# Mutating a minibinder against a bacterial DUF3467 protein

The target is a bacterial DUF3467 domain-containing protein.

Target sequence: MSDTQAVQIQIDIDDATSQGMYSNLALMAHNETEFVLDFVFIQPQAPKAKVRARILSNPIHTKRLLHALRENIRRYEEKFGEIKMSAGPEKEDPQYQGHYL

Starting binder sequence: EQVDENTRIWRLRKKDKLRGPGIRELEFELTFRKQPDNRLDLIDYKVTELRNDNPGNGFPPENYSVAAGLRLDQ

Structure prediction before any mutation:
């Protein structure tokens, strides 16, 4: 591709960020203007949990992120097979499932 | 509570000062099913507001969603 009419932007990442952080739990919420994504790491044996990263985003960007993630997962499954999850996973409203036995 | 060996319930409490004075505390009650390969699959969750010093600020408990990919051996 010829670089005659493109804007070139560099994206930097420092060493600490390059190593990344594990997260095994996500707490997500919205209000009228924002979404908050808390990426948590929980140690089941402890149990102890810490928010390792908090991302704030607007509704439009959050929706774009959802679509991008969905597409990426679809391509992963085409190459490597279905990602197996337990039967009866999520429900639409946690309050309706917050009864106990 | 009727919890067998393959069902685990955790109650996580989070205190937060998300943009304002005061404390907001939420409880996330997570119900997991333990799989033979030690994965914990989230099968239910409940979010309850325990404290909010600044009502109307922040994110309503009913607007929360939870995702989890846990293993017992982590």
């Amino acid at each position: 591709m010829s670089d005659t009419q493109a804007v070139q932007i560099q994206i930097d990442i420092d060493d600490a960020t390059s190593q990344g952080m594990y997260s095994n739990l996500a707490l997500m919420a919205h209000n009228e203007t924002e979404f908050v994504l808390d990426f948590v790491f929980i140690q089941p044996q402890a149990p102890k949990a810490k928010v390792r990263a908090r991302i704030l985003s607007n509704p439009i960007h959050t929706k774009r992120l959802l679509h991008a993630l969905r597409e990426n997962i679809r391509r992963y499954e085409e190459k490597f097979g279905e990602i197996k999850m337990s039967a009866g996973p999520e429900k639409e409203d946690p309050q309706y499932q917050g009864h106990y036995l | 509570e009727q919890v067998d060996e393959n069902t685990r319930i955790w109650r996580l409490r989070k205190k937060d000062k998300l943009r304002g004075p005061g404390i907001r505390e939420l409880e996330f009650e997570l119900t997991f099913r333990k799989q033979p390969d030690n994965r914990l699959d989230l099968i239910d969750y409940k979010v309850t507001e325990l404290r909010n010093d600044n009502p109307g600020n922040g994110f309503p408990p009913e607007n929360y969603s939870v995702a989890a990919g846990l293993r017992l051996d982590q």

None of these binders has been made or tested, so every structure and effect on binding is a prediction.

## Polar contacts and the paired strands

We begin with D16W+D41Q+Q74V. Binder D16 forms a salt bridge with target R54 near the like-charged D38, binder D41 hydrogen-bonds to target S86, and the binder's terminal Q74 has no steady partner. Predicted engagement falls far below the baseline, here the starting design. No reliable pose emerges. Losing two polar anchors could explain this, but the mutations cannot be separated.

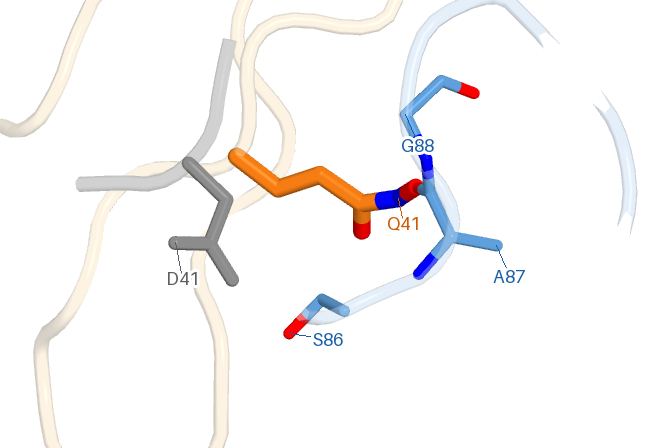
D41Q beside target S86, A87 and G88, with the old side chain gray, the new one orange and target residues blue. Dashes in these pictures mark polar contacts in a single prediction; the text goes by what most predictions agree on, which may be fewer bonds.

L12V+L30V+A68W changes three strand residues: L12 rests on target I42, L30 on target L25, and A68 grazes target N24 and L25. The variant is expected to bind far more weakly and cannot be placed with confidence. The valines may leave gaps, or tryptophan may crowd the target's strand.

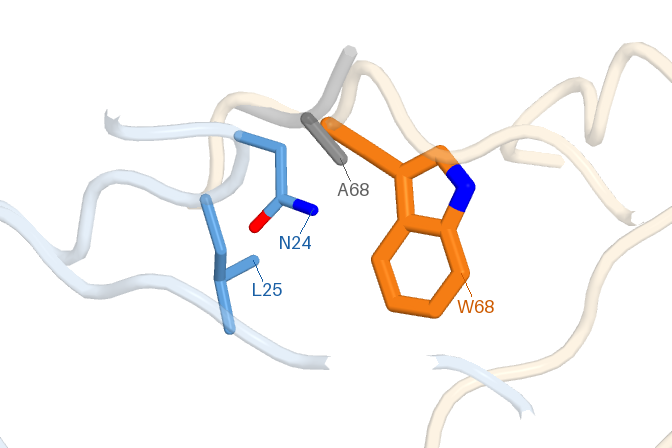
A68W beside target N24 and L25.

In R19Y+F59Q+A68S, A68 changes along with R19, which pairs with target E34, and F59, which covers target A29 to N31 and E34 to V36. The binder likely ranks alongside the baseline. Y19 and Q59 only brush the target, while S68 hydrogen-bonds to the backbone of target N24. Either the old loop contacts matter little or gains elsewhere offset them.

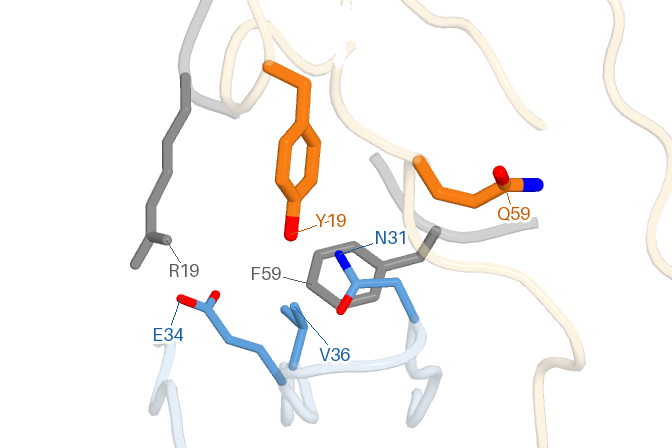
F59Q and R19Y near target N31, E34 and V36, with the old binder overlaid on the new pose.

N63V replaces an asparagine that lies against target H30 and hydrogen-bonds to its backbone. The predicted effect is neutral. Valine sits against target A29 and H30, so nonpolar packing apparently can stand in for that bond.

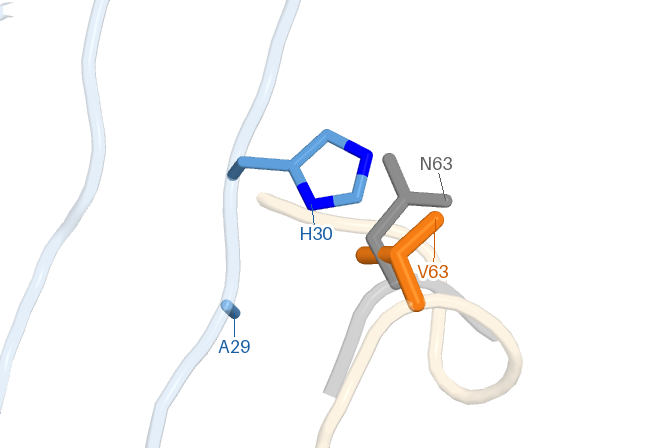
N63V beside target A29 and H30.

I43V+N63K+Y64F revisits N63, together with I43, which skims target G88 and P89, and Y64, which lies over target M28 and A29. Computed engagement drops sharply, and the starting design remains the baseline. Without a trustworthy pose, we cannot tell whether the added charge, lost hydroxyl or shortened side chain is responsible.

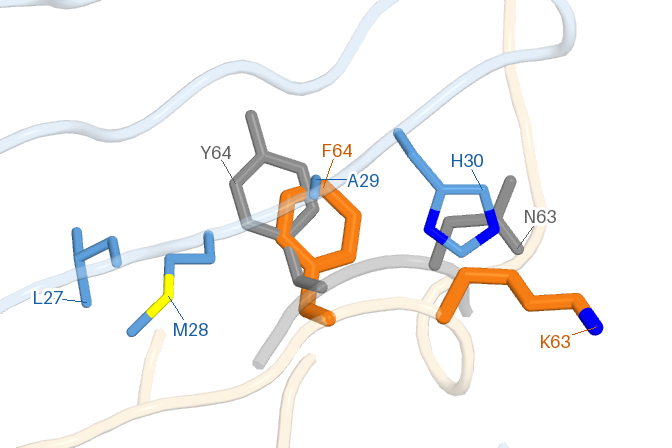
N63K and Y64F along target L27 to H30.

## The periphery and the binder's loops

R24Q removes a positive charge from the binder's third strand, at a position with no steady target contact. The variant is predicted to bind more strongly and becomes the baseline. Q24 has no steady partner either. Elsewhere, binder R19 gains target L56 and binder Y64 gains target L27, while binder L12 loses target I42. The benefit is presumably indirect, and these contacts do not clearly explain it.

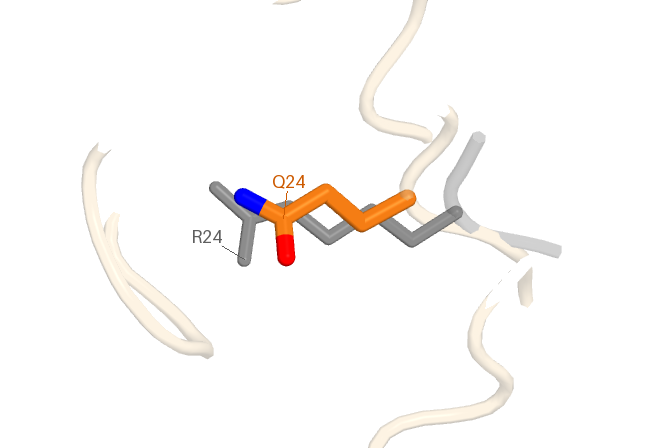
R24Q on the binder, with no target residue close enough to show.

Next is G58N+F59L+Q74S. In this baseline, the G58 backbone hydrogen-bonds to target N31, F59 covers the surrounding patch, and Q74 hydrogen-bonds to target N24. The variant likely ranks level with the baseline and is not kept. The pose shifts and both hydrogen bonds go, but L59 retains most of the packing, suggesting that an aromatic ring is optional here.

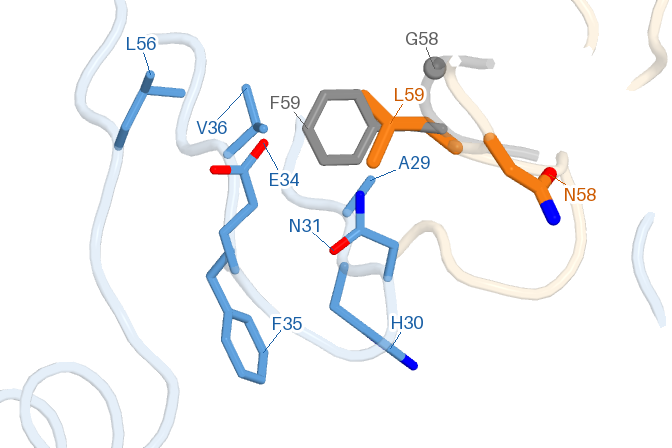
F59L and G58N near target A29, H30, N31 and V36.

L70P changes a loop leucine lying against target N24 and I42. No real effect is predicted, so the baseline stands. Proline touches the same residues, and its compact ring seems an adequate substitute. Target L25 trades contact with binder L30 for binder A68.

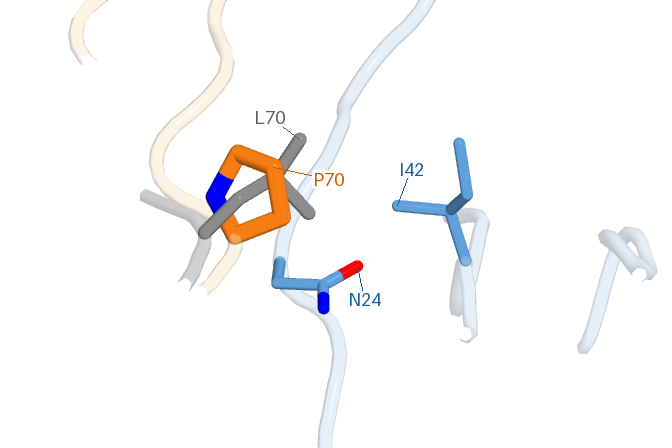
L70P beside target N24 and I42.

## The binder's sheet and tail

W10F+K14R+L70P combines that proline with two mutations on the second strand. W10 rests on target P44, and K14 forms a salt bridge with target D38, close to target R54. Predicted engagement improves, and all three join R24Q in the baseline. The new residues keep the old partners, while binder L12, L40 and A68 gain packing with target I42, P44 and L25, respectively. Since L70P alone is neutral, F10, R14 or the combination probably seats the sheet better.

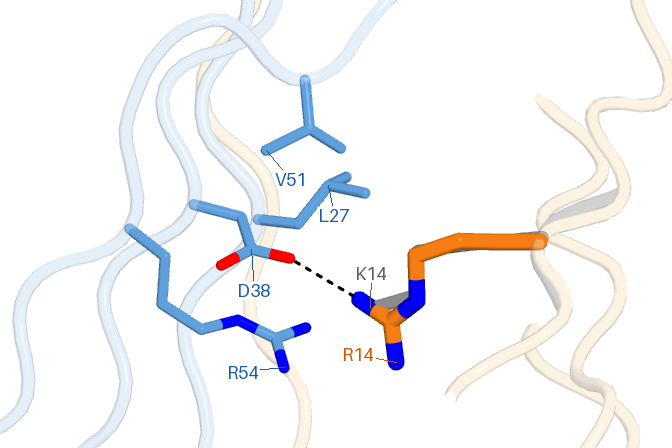
K14R among target L27, D38, V51 and R54.

L42K puts a charge where leucine meets target P89. The modelled association is far weaker than the baseline's. Lysine finds no steady partner, the pose moves, and binder L40 and A68 lose their recently gained packing. The proline ring likely needs a nonpolar neighbor to hold this side of the sheet in place.

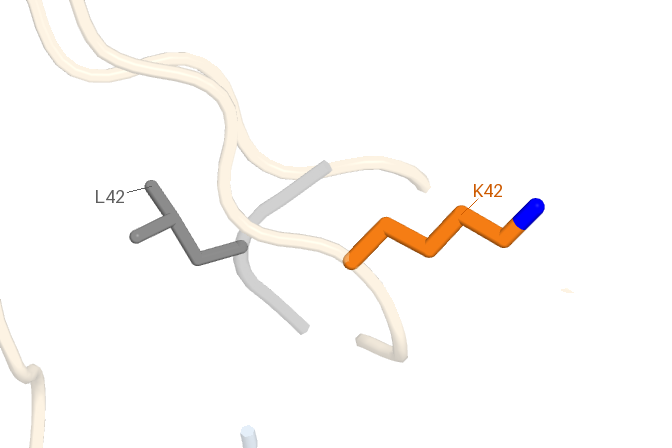
L42K, with the old binder overlaid on the new pose and no target residue close enough to show.

L72V shortens a tail residue that leans on target Q45. The binder likely ranks with the baseline, which stays unchanged. Valine only grazes target P44 and Q45, so close packing here seems to contribute little.

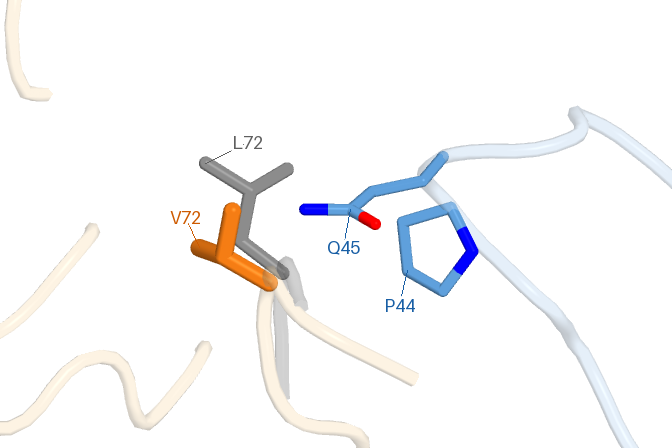
L72V beside target P44 and Q45.

The next step, R14M+S65A+P70F, alters the salt bridge partner of target D38, a serine whose backbone pairs with target M28, and the proline on target N24 and I42. The prediction is unfavorable. A65 keeps the backbone bond and F70 extends to target P44, but M14 cannot form the salt bridge. That loss is a plausible cause, though the bulkier F70 may also disturb its neighbors.

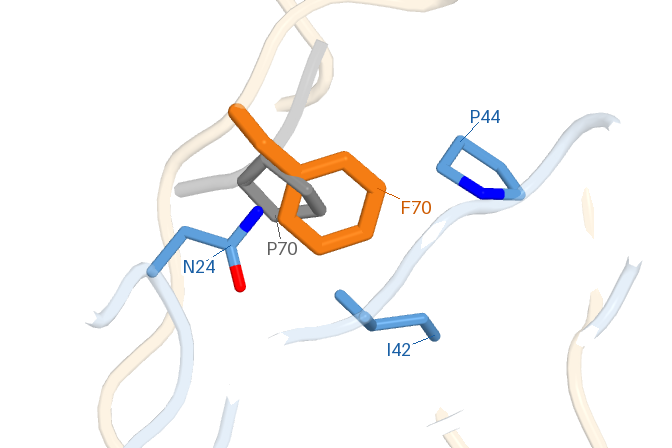
P70F against target N24, I42 and P44.

Y45I+S65M+D73Q changes S65 again, along with Y45, now resting on target P89, and D73, which brushes target Q45. Computed engagement is greatly reduced. M65 preserves the strand pairing and Q73 adds a backbone hydrogen bond to target Q45, but I45 has no steady contact. As with L42K, lost packing at target P89 is the suspect, although methionine's bulk could contribute.

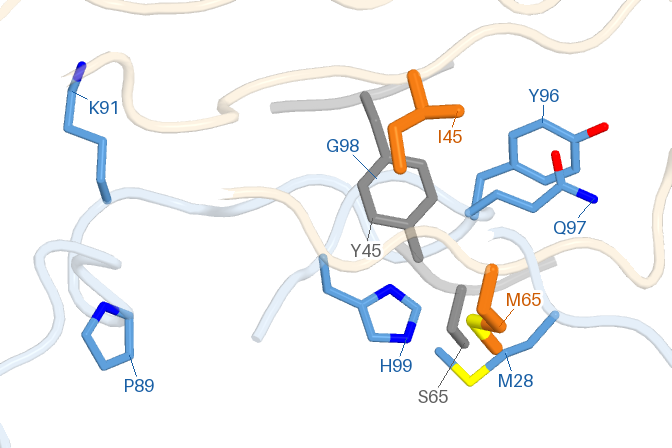
S65M and Y45I with target M28, P89, K91 and Y96 to H99.

R14D, on its own, reverses the charge paired with target D38. This variant is expected to bind more weakly than the baseline. The salt bridge disappears and D14 merely skims target R54, with other contacts unchanged. Together with the methionine variant, this suggests that the site prefers a long, positive side chain despite the nearby target arginine.

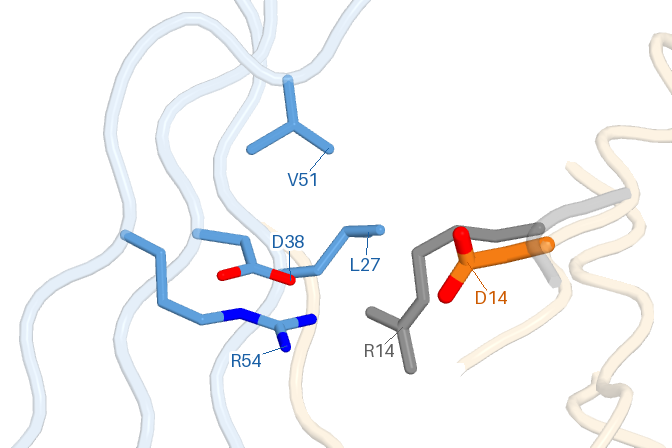
R14D among target L27, D38, V51 and R54.

## Around target P89 and P44

L42M returns to the leucine on target P89. The binder likely ranks alongside the baseline, and leucine is retained. Methionine keeps the contact that lysine loses, which suggests that hydrophobic character matters more here than exact shape.

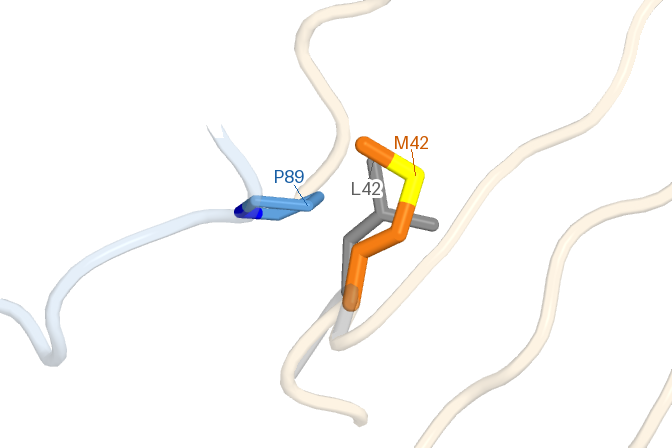
L42M beside target P89.

F10M replaces the ring resting on target P44. The mutation is predicted to be neutral and is not carried forward. Methionine covers the same proline, as tryptophan and phenylalanine do, so a sizeable nonpolar side chain appears sufficient.

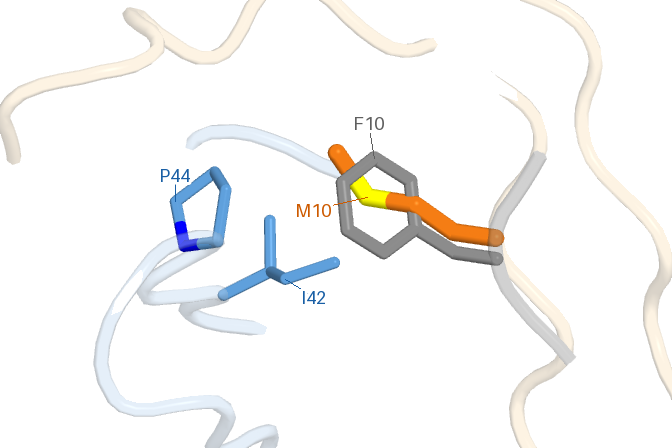
F10M beside target I42 and P44.

In L40P+D44E+E62W, the original L40 contacts target P44, D44 lightly touches target P89, and E62 has no consistent partner. Predicted engagement falls far below the baseline, with no dependable pose. Proline lacks a backbone NH and may disrupt the binder's fourth strand, but the other mutations cannot be excluded.

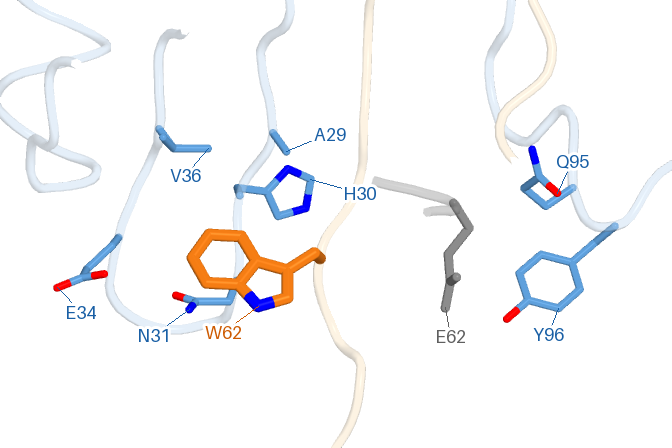
E62W near target H30, N31, Q95 and Y96, with the variant overlaid on the earlier design's pose.

## The whole interface

The best design is W10F+K14R+R24Q+L70P, predicted to be a far better binder than the starting design.

Final sequence: EQVDENTRIFRLRRKDKLRGPGIQELEFELTFRKQPDNRLDLIDYKVTELRNDNPGNGFPPENYSVAAGPRLDQ

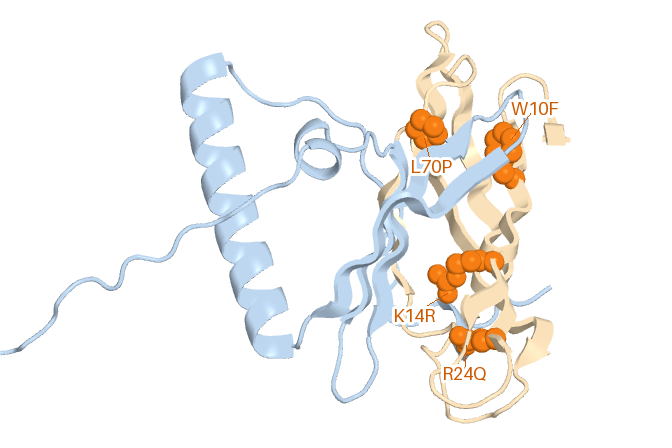
The final complex, with the target pale blue, the binder pale orange and side chains that differ from the start as orange spheres.

The predictions favor a binder that pairs with the target's strand. In the confidently modelled final interface, binder S65, A67 and G69 make backbone hydrogen bonds with target M28, A26 and N24. Binder F28, L30, Y64, V66 and A68 supply nonpolar cover along target L25 to A29, and binder L12 and P70 meet target I42.

Around this core, the predictions favor hydrophobic partners for two target prolines: leucine or methionine at binder position 42, probably helped by Y45, for P89, and phenylalanine or methionine at binder position 10, alongside L40, for P44. Binder position 14 does best with a positive side chain that reaches target D38, and glutamine is preferred over arginine at position 24 for unclear reasons. Binder loop positions 59, 63 and 72 look more tolerant.

The clearest things to avoid are lysine at binder position 42 and aspartate at 14. Combined mutations also argue, less certainly, against shortening binder L12, L30 or Y45, placing tryptophan at 68 or proline at 40, and giving up the polar links from binder D16 and D41 to target R54 and S86.